Changing a nanobody against a Myb/SANT-like protein

The target is putative alcohol dehydrogenase transcription factor Myb/SANT-like-containing protein 1 from Pleocyemata, possibly a single domain of it.

Target sequence: MSVPPSATDQGNVHWSREETMVLIELYRQHPCLWNVKVDMYRDRDKRAAALRQITEDMNRSGTTVTTSDVKRKIESLRNQHRRELRKMQK

Starting nanobody, numbered sequentially along the chain: QVQLVETGGGLVQPGGSLRLSCTASGFDFSYYYKTWYRQAPGKQRELVAVIGYKGTLTNYTDSVRGRFTISRDNTKNMVYLQMNSLKPEDTAVYYCNVKKSKSWGQGTQVTVSS

Predicted complex (target, then binder):
């Protein structure tokens, strides 16, 4: 049986290919979001700040997204396309 | 209202280089992300490269990564595409665009042929 979309049904932010490519590069520029060598405690604080900065940078580039939208898209990219996310870890 | 003019195309041999330029006029979108697309005859327009508000915020489709470099000059509202190691499959009309613009320029033809 299909699982209906949760809180993000048809009216949620749709990420264009261009926006996704910008997000991937912003994510790569914030290693605290993917480099496992950082202390978990400091990672948490730095990760929150990084997500807010990514959101600001996306919106400065003309996109209209919230920090929740950004976090959700990053998690989706990590879960569904792990090989693509590993390309960003350089 | 936005007018986009692409220049710099031409005929080159495989392995050659070209530098494309895009001028946007009619309004100033200096920090919107800008893109290069290309369209080969009989094919759909495809994304090539994107640059965000900062010159270091760049990404590329896999087929051009490492060979093409997108850049911008914020003082002139210009964007560039440096194309190195060109291949015949890069043959296409190249277009630039700005986030949310519905207008396209005439494009610039790049032909890579031995």
């Amino acid at each position: 049986m299909s699982v209906p979309p949760s809180a993000t049904d048809q009216g949620n932010v749709h990420w264009s290919r261009e926006e996704t490519m910008v997000l991937i590069e912003l994510y790569r520029q914030h290693p605290c979001l993917w480099n496992v060598k950082v202390d978990m405690y400091r990672d948490r604080d730095k990760r929150a700040a990084a997500l807010r900065q990514i959101t600001e940078d996306m919106n400065r580039s003309g996109t209209t997204v919230t920090t929740s939208d950004v976090k959700r898209k990053i998690e989706s990219l990590r879960n569904q396309h792990r090989r693509e996310l590993r390309k960003m870890q350089k | 209202q936005v007018q986009l003019v692409e220049t710099g195309g031409g005929l080159v041999q495989p392995g050659g280089s070209l530098r494309l330029s895009c001028t946007a006029s009619g309004f100033d979108f200096s920090y919107y992300y800008k893109t290069w697309y290309r369209q080969a005859p009989g094919k759909q327009r495809e994304l090539v490269a994107v640059i965000g508000y900062k010159g270091t915020l760049t990404n590329y489709t896999d087929s051009v990564r490492g060979r093409f470099t997108i850049s911008r000059d914020n003082t002139k509202n210009m964007v560039y595409l440096q194309m190195n190691s060109l291949k015949p499959e890069d043959t296409a009309v190249y277009y630039c665009n700005v986030k949310k613009s519905k207008s396209w320029g005439q494009g610039t033809q790049v032909t890579v042929s031995s």

All the structures and changes in binding described here are predicted computationally, not measured.

The first mutant is Y33S, in the nanobody's CDR1. The tyrosine lies against target E18, E19 and S61, and its backbone hydrogen-bonds to the backbone of S61. The calculation strongly disfavors the change and finds no reliable arrangement of the complex. Here, serine seems unable to make up for the surface lost with the ring.

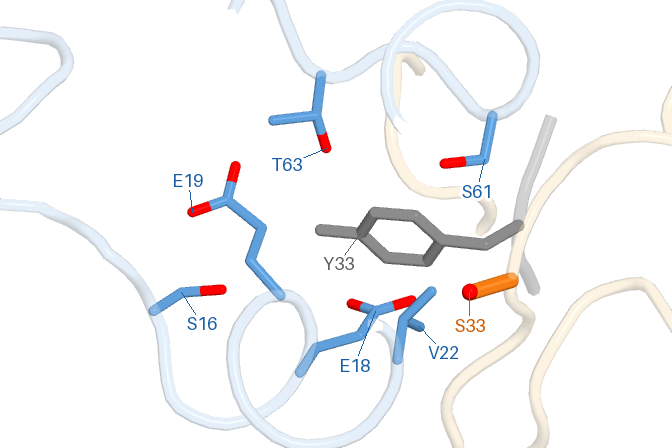
Y33S near target E18, E19 and S61, with the old side chain in gray, the new one in orange and target residues in blue. The close-ups each come from a single predicted structure, whose polar contacts are dashed; the discussion ignores those that don't recur across predictions.

V50Y replaces a CDR2 valine that rests on M21 and V22 of a target helix. Predicted affinity falls sharply, again without a trustworthy model of the complex. A tyrosine is probably too bulky for the space between the nanobody and that helix.

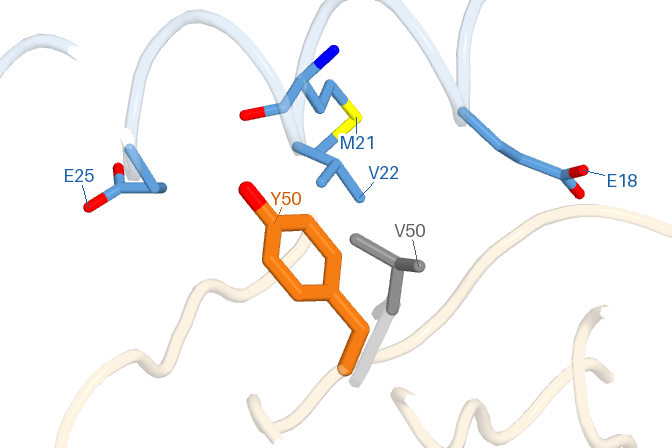
V50Y beside target E18, M21, V22 and E25.

Y31R alters a CDR1 tyrosine that only grazes target R60 and S61. The mutant scores below the parent, which is still the starting design. Arginine brushes the target from N59 to G62 without a firm hold, and the backbone hydrogen bond from nanobody Y33 to target S61 disappears. A positive charge so near target R60 may unsettle the loop.

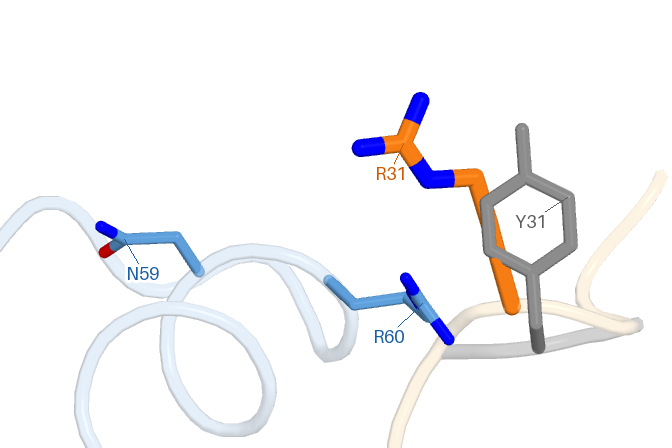
Y31R near target N59 and R60, with the old nanobody superimposed on the new pose.

G55P and T56S come together in CDR2. The glycine has no lasting contact with the target, while the threonine takes part in a backbone hydrogen bond with target Q29. The pair is predicted to improve binding and becomes the parent. Serine keeps that bond and proline adds no contact, so the interface offers no explanation. Proline may stiffen the loop in a useful shape, but neither change is tested alone.

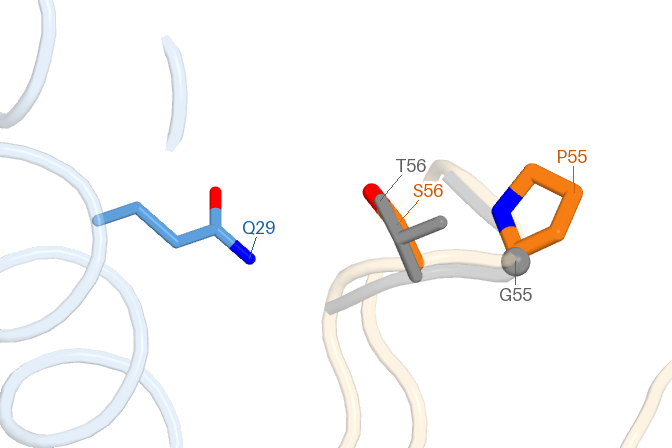
G55P and T56S with target Q29.

The next mutant combines T35Q and Y53E. T35 in CDR1 touches target E18. Y53 in CDR2 lies against target D57 and R60, hydrogen-bonds to D57 and has a backbone hydrogen bond with S61. The combination is predicted to be very harmful. Glutamine still touches E18 and glutamate forms a salt bridge with R60, but the bonds to D57 and S61 are gone. Nanobody Y33 also shifts from E18 to V22, and S56 loses its bond to target Q29. An acid may be unwelcome beside target D57, though the glutamine could share the blame.

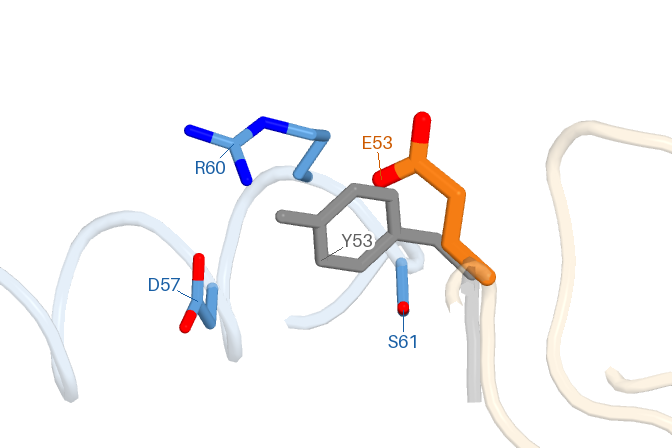
Y53E among target D57, R60 and S61.

Y31S shortens the CDR1 tyrosine, which in this parent skims target N59 and R60. Predicted affinity is essentially unchanged, and the parent is kept. Serine sits loosely by target R60, S61 and G62, suggesting that the ring contributes little. Nanobody D62 is no longer close to the like-charged target E84, to no evident benefit.

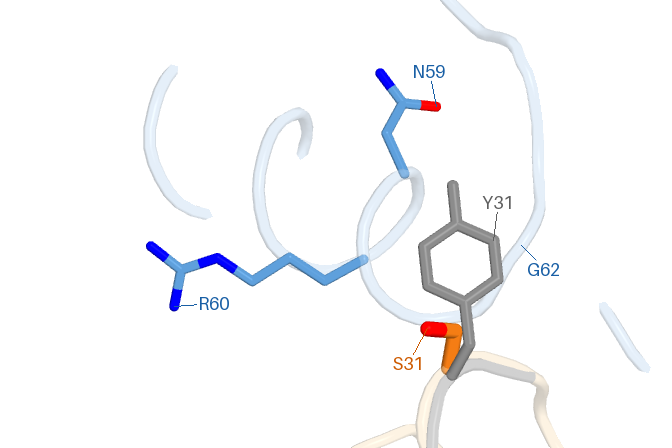
Y31S near target N59, R60 and G62.

Y32S and V50L change a CDR1 tyrosine resting on target G62 and the valine over target M21 and V22. This mutant scores far below the parent. Serine makes only glancing contact with R60 and S61, while leucine keeps the valine's partners and adds E18. Elsewhere, nanobody T35 loses E18, L47 loses R17, and Y53 loses its backbone bond to S61. The longer leucine may prop the surfaces apart, but the missing ring at 32 could matter as much.

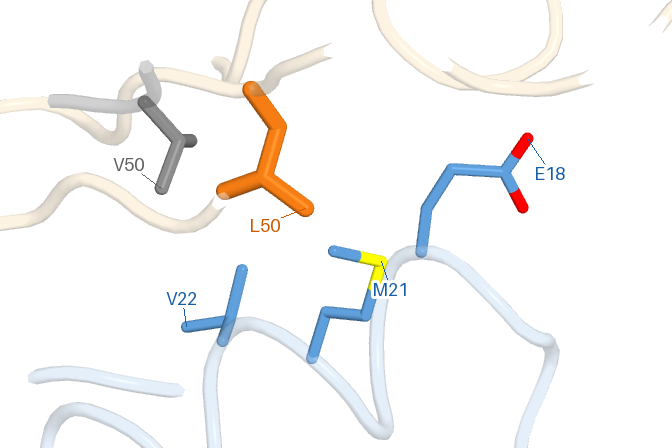
V50L against target E18, M21 and V22.

D28T removes a CDR1 aspartate that makes no sustained contact with the target. The calculation favors the change, and it is carried forward alongside G55P and T56S. Threonine makes no steady contact either. Nanobody D62 moves away from target E84, but that also happened with Y31S and brought no gain. The contacts leave this result unexplained, although shedding a negative charge might help against a target surface with several acids.

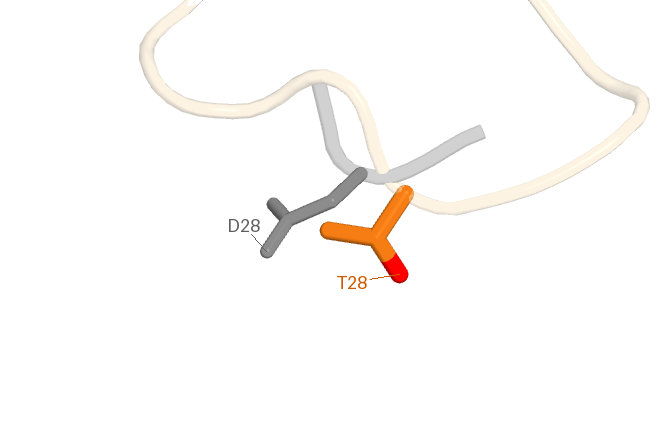
D28T, with no target residue near enough to be shown.

V50T and N59H are both in CDR2. The valine covers target M21 and V22, and the asparagine touches M21 and hydrogen-bonds to its backbone. Together they are predicted to impair binding severely, and no dependable pose emerges. Threonine puts a hydroxyl against a nonpolar patch, and histidine may not reproduce the asparagine's hydrogen bond. Either could be responsible.

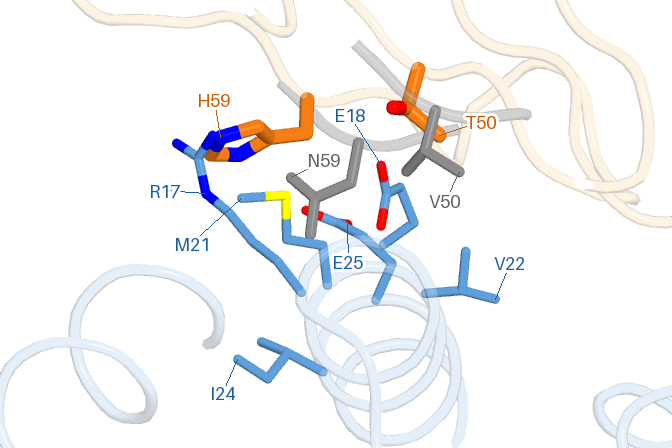
V50T and N59H near target E18, M21, V22 and E25.

T35S and K100R alter two nanobody residues that touch target E18, with the CDR3 lysine forming a salt bridge to it in this parent. The pair is predicted to be harmless, but it offers no gain and is not kept. Serine hardly reaches E18, arginine has no steady partner, and nanobody K99 loses a hydrogen bond to the backbone of target G62. These contacts appear dispensable here.

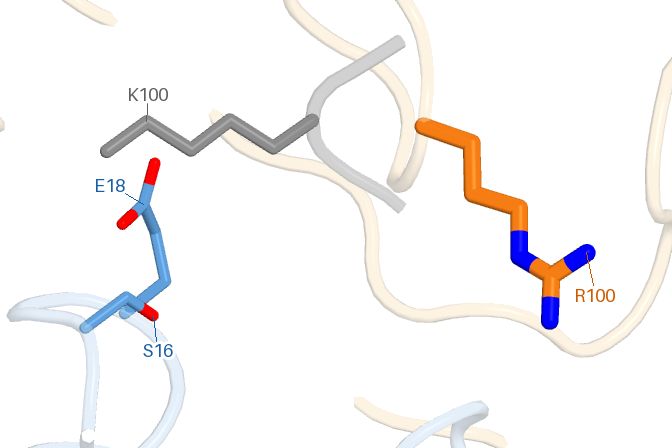
K100R near target S16 and E18.

Y33F and Y53W exchange two aromatic residues for others. Y33 still lies on target E18, E19 and S61, while Y53 now contacts target D57, R60 and S61 and hydrogen-bonds with each. Predicted affinity falls. Phenylalanine preserves the contacts at 33. Tryptophan stays against D57 and R60 but loses the hydrogen bonds, and nanobody K54 loses its salt bridge to D57. That points to position 53 as the likelier cause, without isolating it.

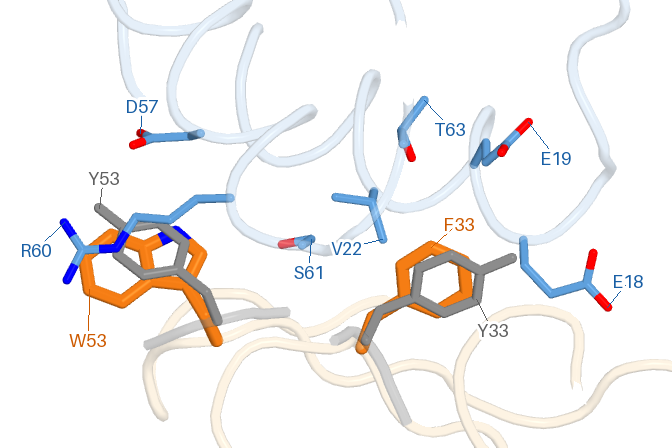
Y33F and Y53W with target E18, E19, D57, R60 and S61.

Y31S is now made in the parent carrying D28T, where the tyrosine lightly touches target R60 and S61. The mutant scores level with the parent and is set aside. Serine has the same faint contacts, which again suggests that the ring adds little.

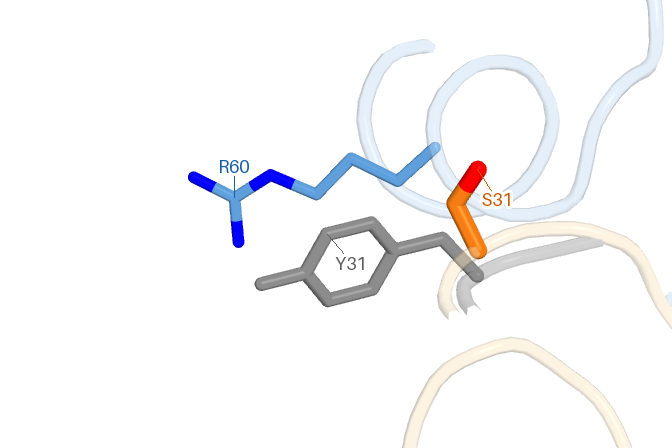
Y31S beside target R60.

Y33Q and L57I replace the tyrosine on target E18, E19 and S61 and a CDR2 leucine that spans target V22, E25 and L26. The calculation neither favors nor disfavors the pair, so the parent stays. Glutamine keeps the backbone bond to S61 and touches E18 and V22, while isoleucine retains only L26. Nanobody Y32 gains contact with S61, and K99 trades its bond to G62 for a salt bridge with E19. These gains may offset the losses, and position 33 evidently need not be aromatic.

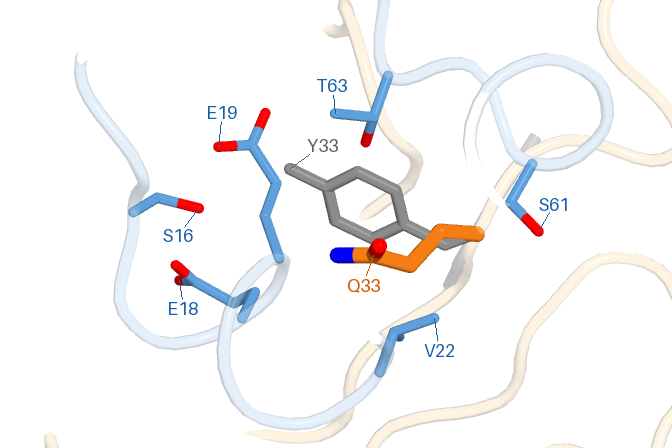
Y33Q near target E18, E19, V22 and S61.

Y31S and Y33S together remove the ring that skims target R60 and S61 and the ring that covers target E18, E19 and S61. The double change is predicted to be helpful and becomes the parent. S31 now hydrogen-bonds to the backbone of R60, and S33 hydrogen-bonds to E18 while keeping the backbone bond to S61. Nanobody Y32 gains contact with S61 and K99 with E18. Against that, nanobody Y37 lets go of E18, K54 loses its salt bridge to D57, and D62 is back near target E84.

Two small side chains may let CDR1 settle closer to the target, which neither achieved separately. Y31S alone made no difference in this same parent. Y33S alone fared very badly, but it was tested only in the starting design, so the intervening changes may also contribute to the reversal.

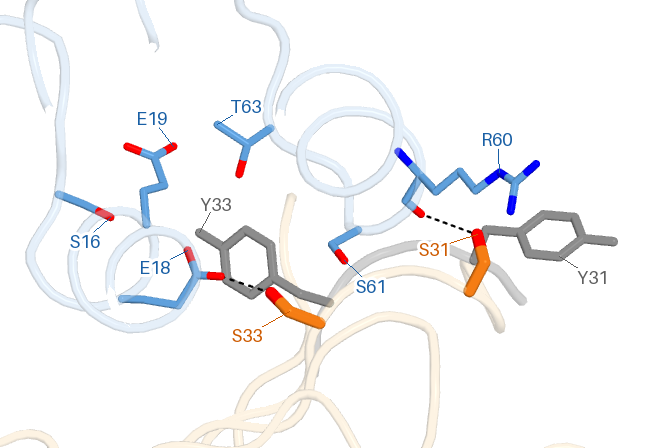
Y31S and Y33S with target E18, E19, R60 and S61.

L57H and K99T change the leucine on target V22, E25 and L26 and a CDR3 lysine that now forms salt bridges with target E18 and E19 and touches G62 and T63. Predicted affinity falls steeply, and the complex cannot be modelled with confidence. Histidine is a polar substitute on a largely nonpolar patch, and threonine has neither the lysine's reach nor its charge. Their effects cannot be separated here.

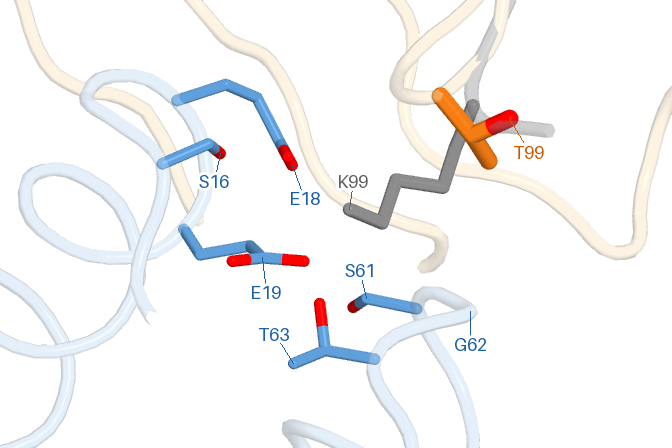
K99T near target E18, E19, G62 and T63, with the mutant superimposed on the earlier design's pose.

K99Y changes only that lysine, with its salt bridges to target E18 and E19. It is predicted to impair binding. Tyrosine touches the same target residues and hydrogen-bonds to E19, but the salt bridges are gone. Nanobody S33 also loses its bond to E18, and Y32 its contact with S61. Filling the space is apparently not enough, and the positive charge seems to matter beside the two glutamates.

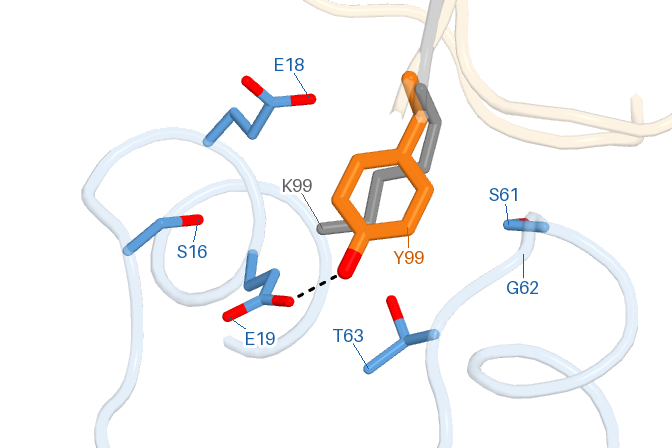
K99Y beside target E18, E19, G62 and T63.

L57W enlarges the leucine lying across target V22, E25 and L26. The calculation heavily disfavors it and gives no convincing placement of the nanobody. Since isoleucine was tolerated in an earlier pair, the site probably accepts a medium aliphatic side chain but has no room for an indole.

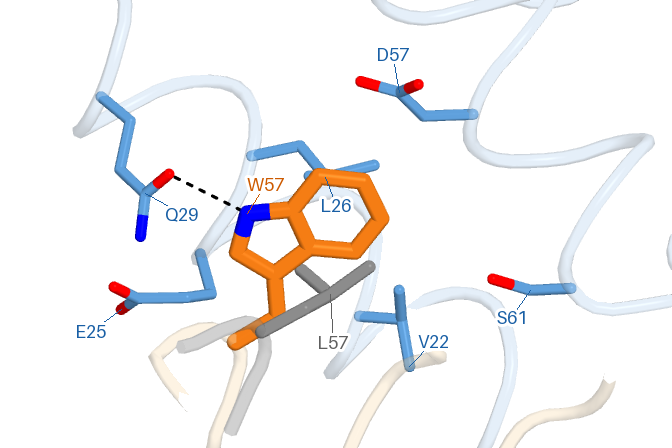
L57W near target V22, E25, L26 and Q29.

The best design carries D28T, Y31S, Y33S, G55P and T56S. It scores far above the starting nanobody, and its interface is predicted with confidence.

Final sequence: QVQLVETGGGLVQPGGSLRLSCTASGFTFSSYSKTWYRQAPGKQRELVAVIGYKPSLTNYTDSVRGRFTISRDNTKNMVYLQMNSLKPEDTAVYYCNVKKSKSWGQGTQVTVSS

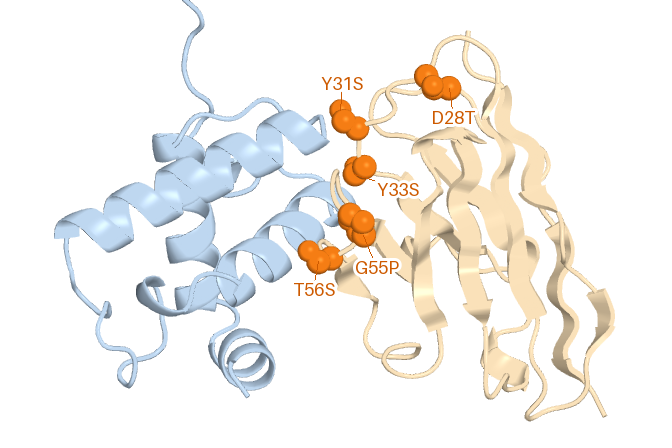
The final complex, with the target in pale blue, the nanobody in pale orange and the side chains that differ from the start as orange spheres.

Along the target helix from R17 to L26, the predictions favor a close fit by modest side chains. Nanobody V50 and L57 cover the patch around target V22 and L26, framework L47 lies on target R17, E18 and M21, and nanobody N59 bonds to the backbone of M21. Valine is the safest choice at 50, and leucine or perhaps isoleucine at 57. Large aromatics at either position are best avoided, and polar replacements look risky, though they were tried only in pairs.

At target E18 and E19, the predictions favor a positive lysine at nanobody position 99. Around target D57 to G62, they favor keeping nanobody Y53, whose ring and hydrogen bonds engage D57 and R60, and probably Y32. Serines at 31 and 33 are favored as a pair, bonding to the backbone of target R60 and to E18 while preserving the backbone link to S61. Arginine at 31 is disfavored, as are mutants with glutamate or tryptophan at 53. The calculation also prefers T28 and the P55 and S56 pair, which add no new contact and may act through charge or loop shape.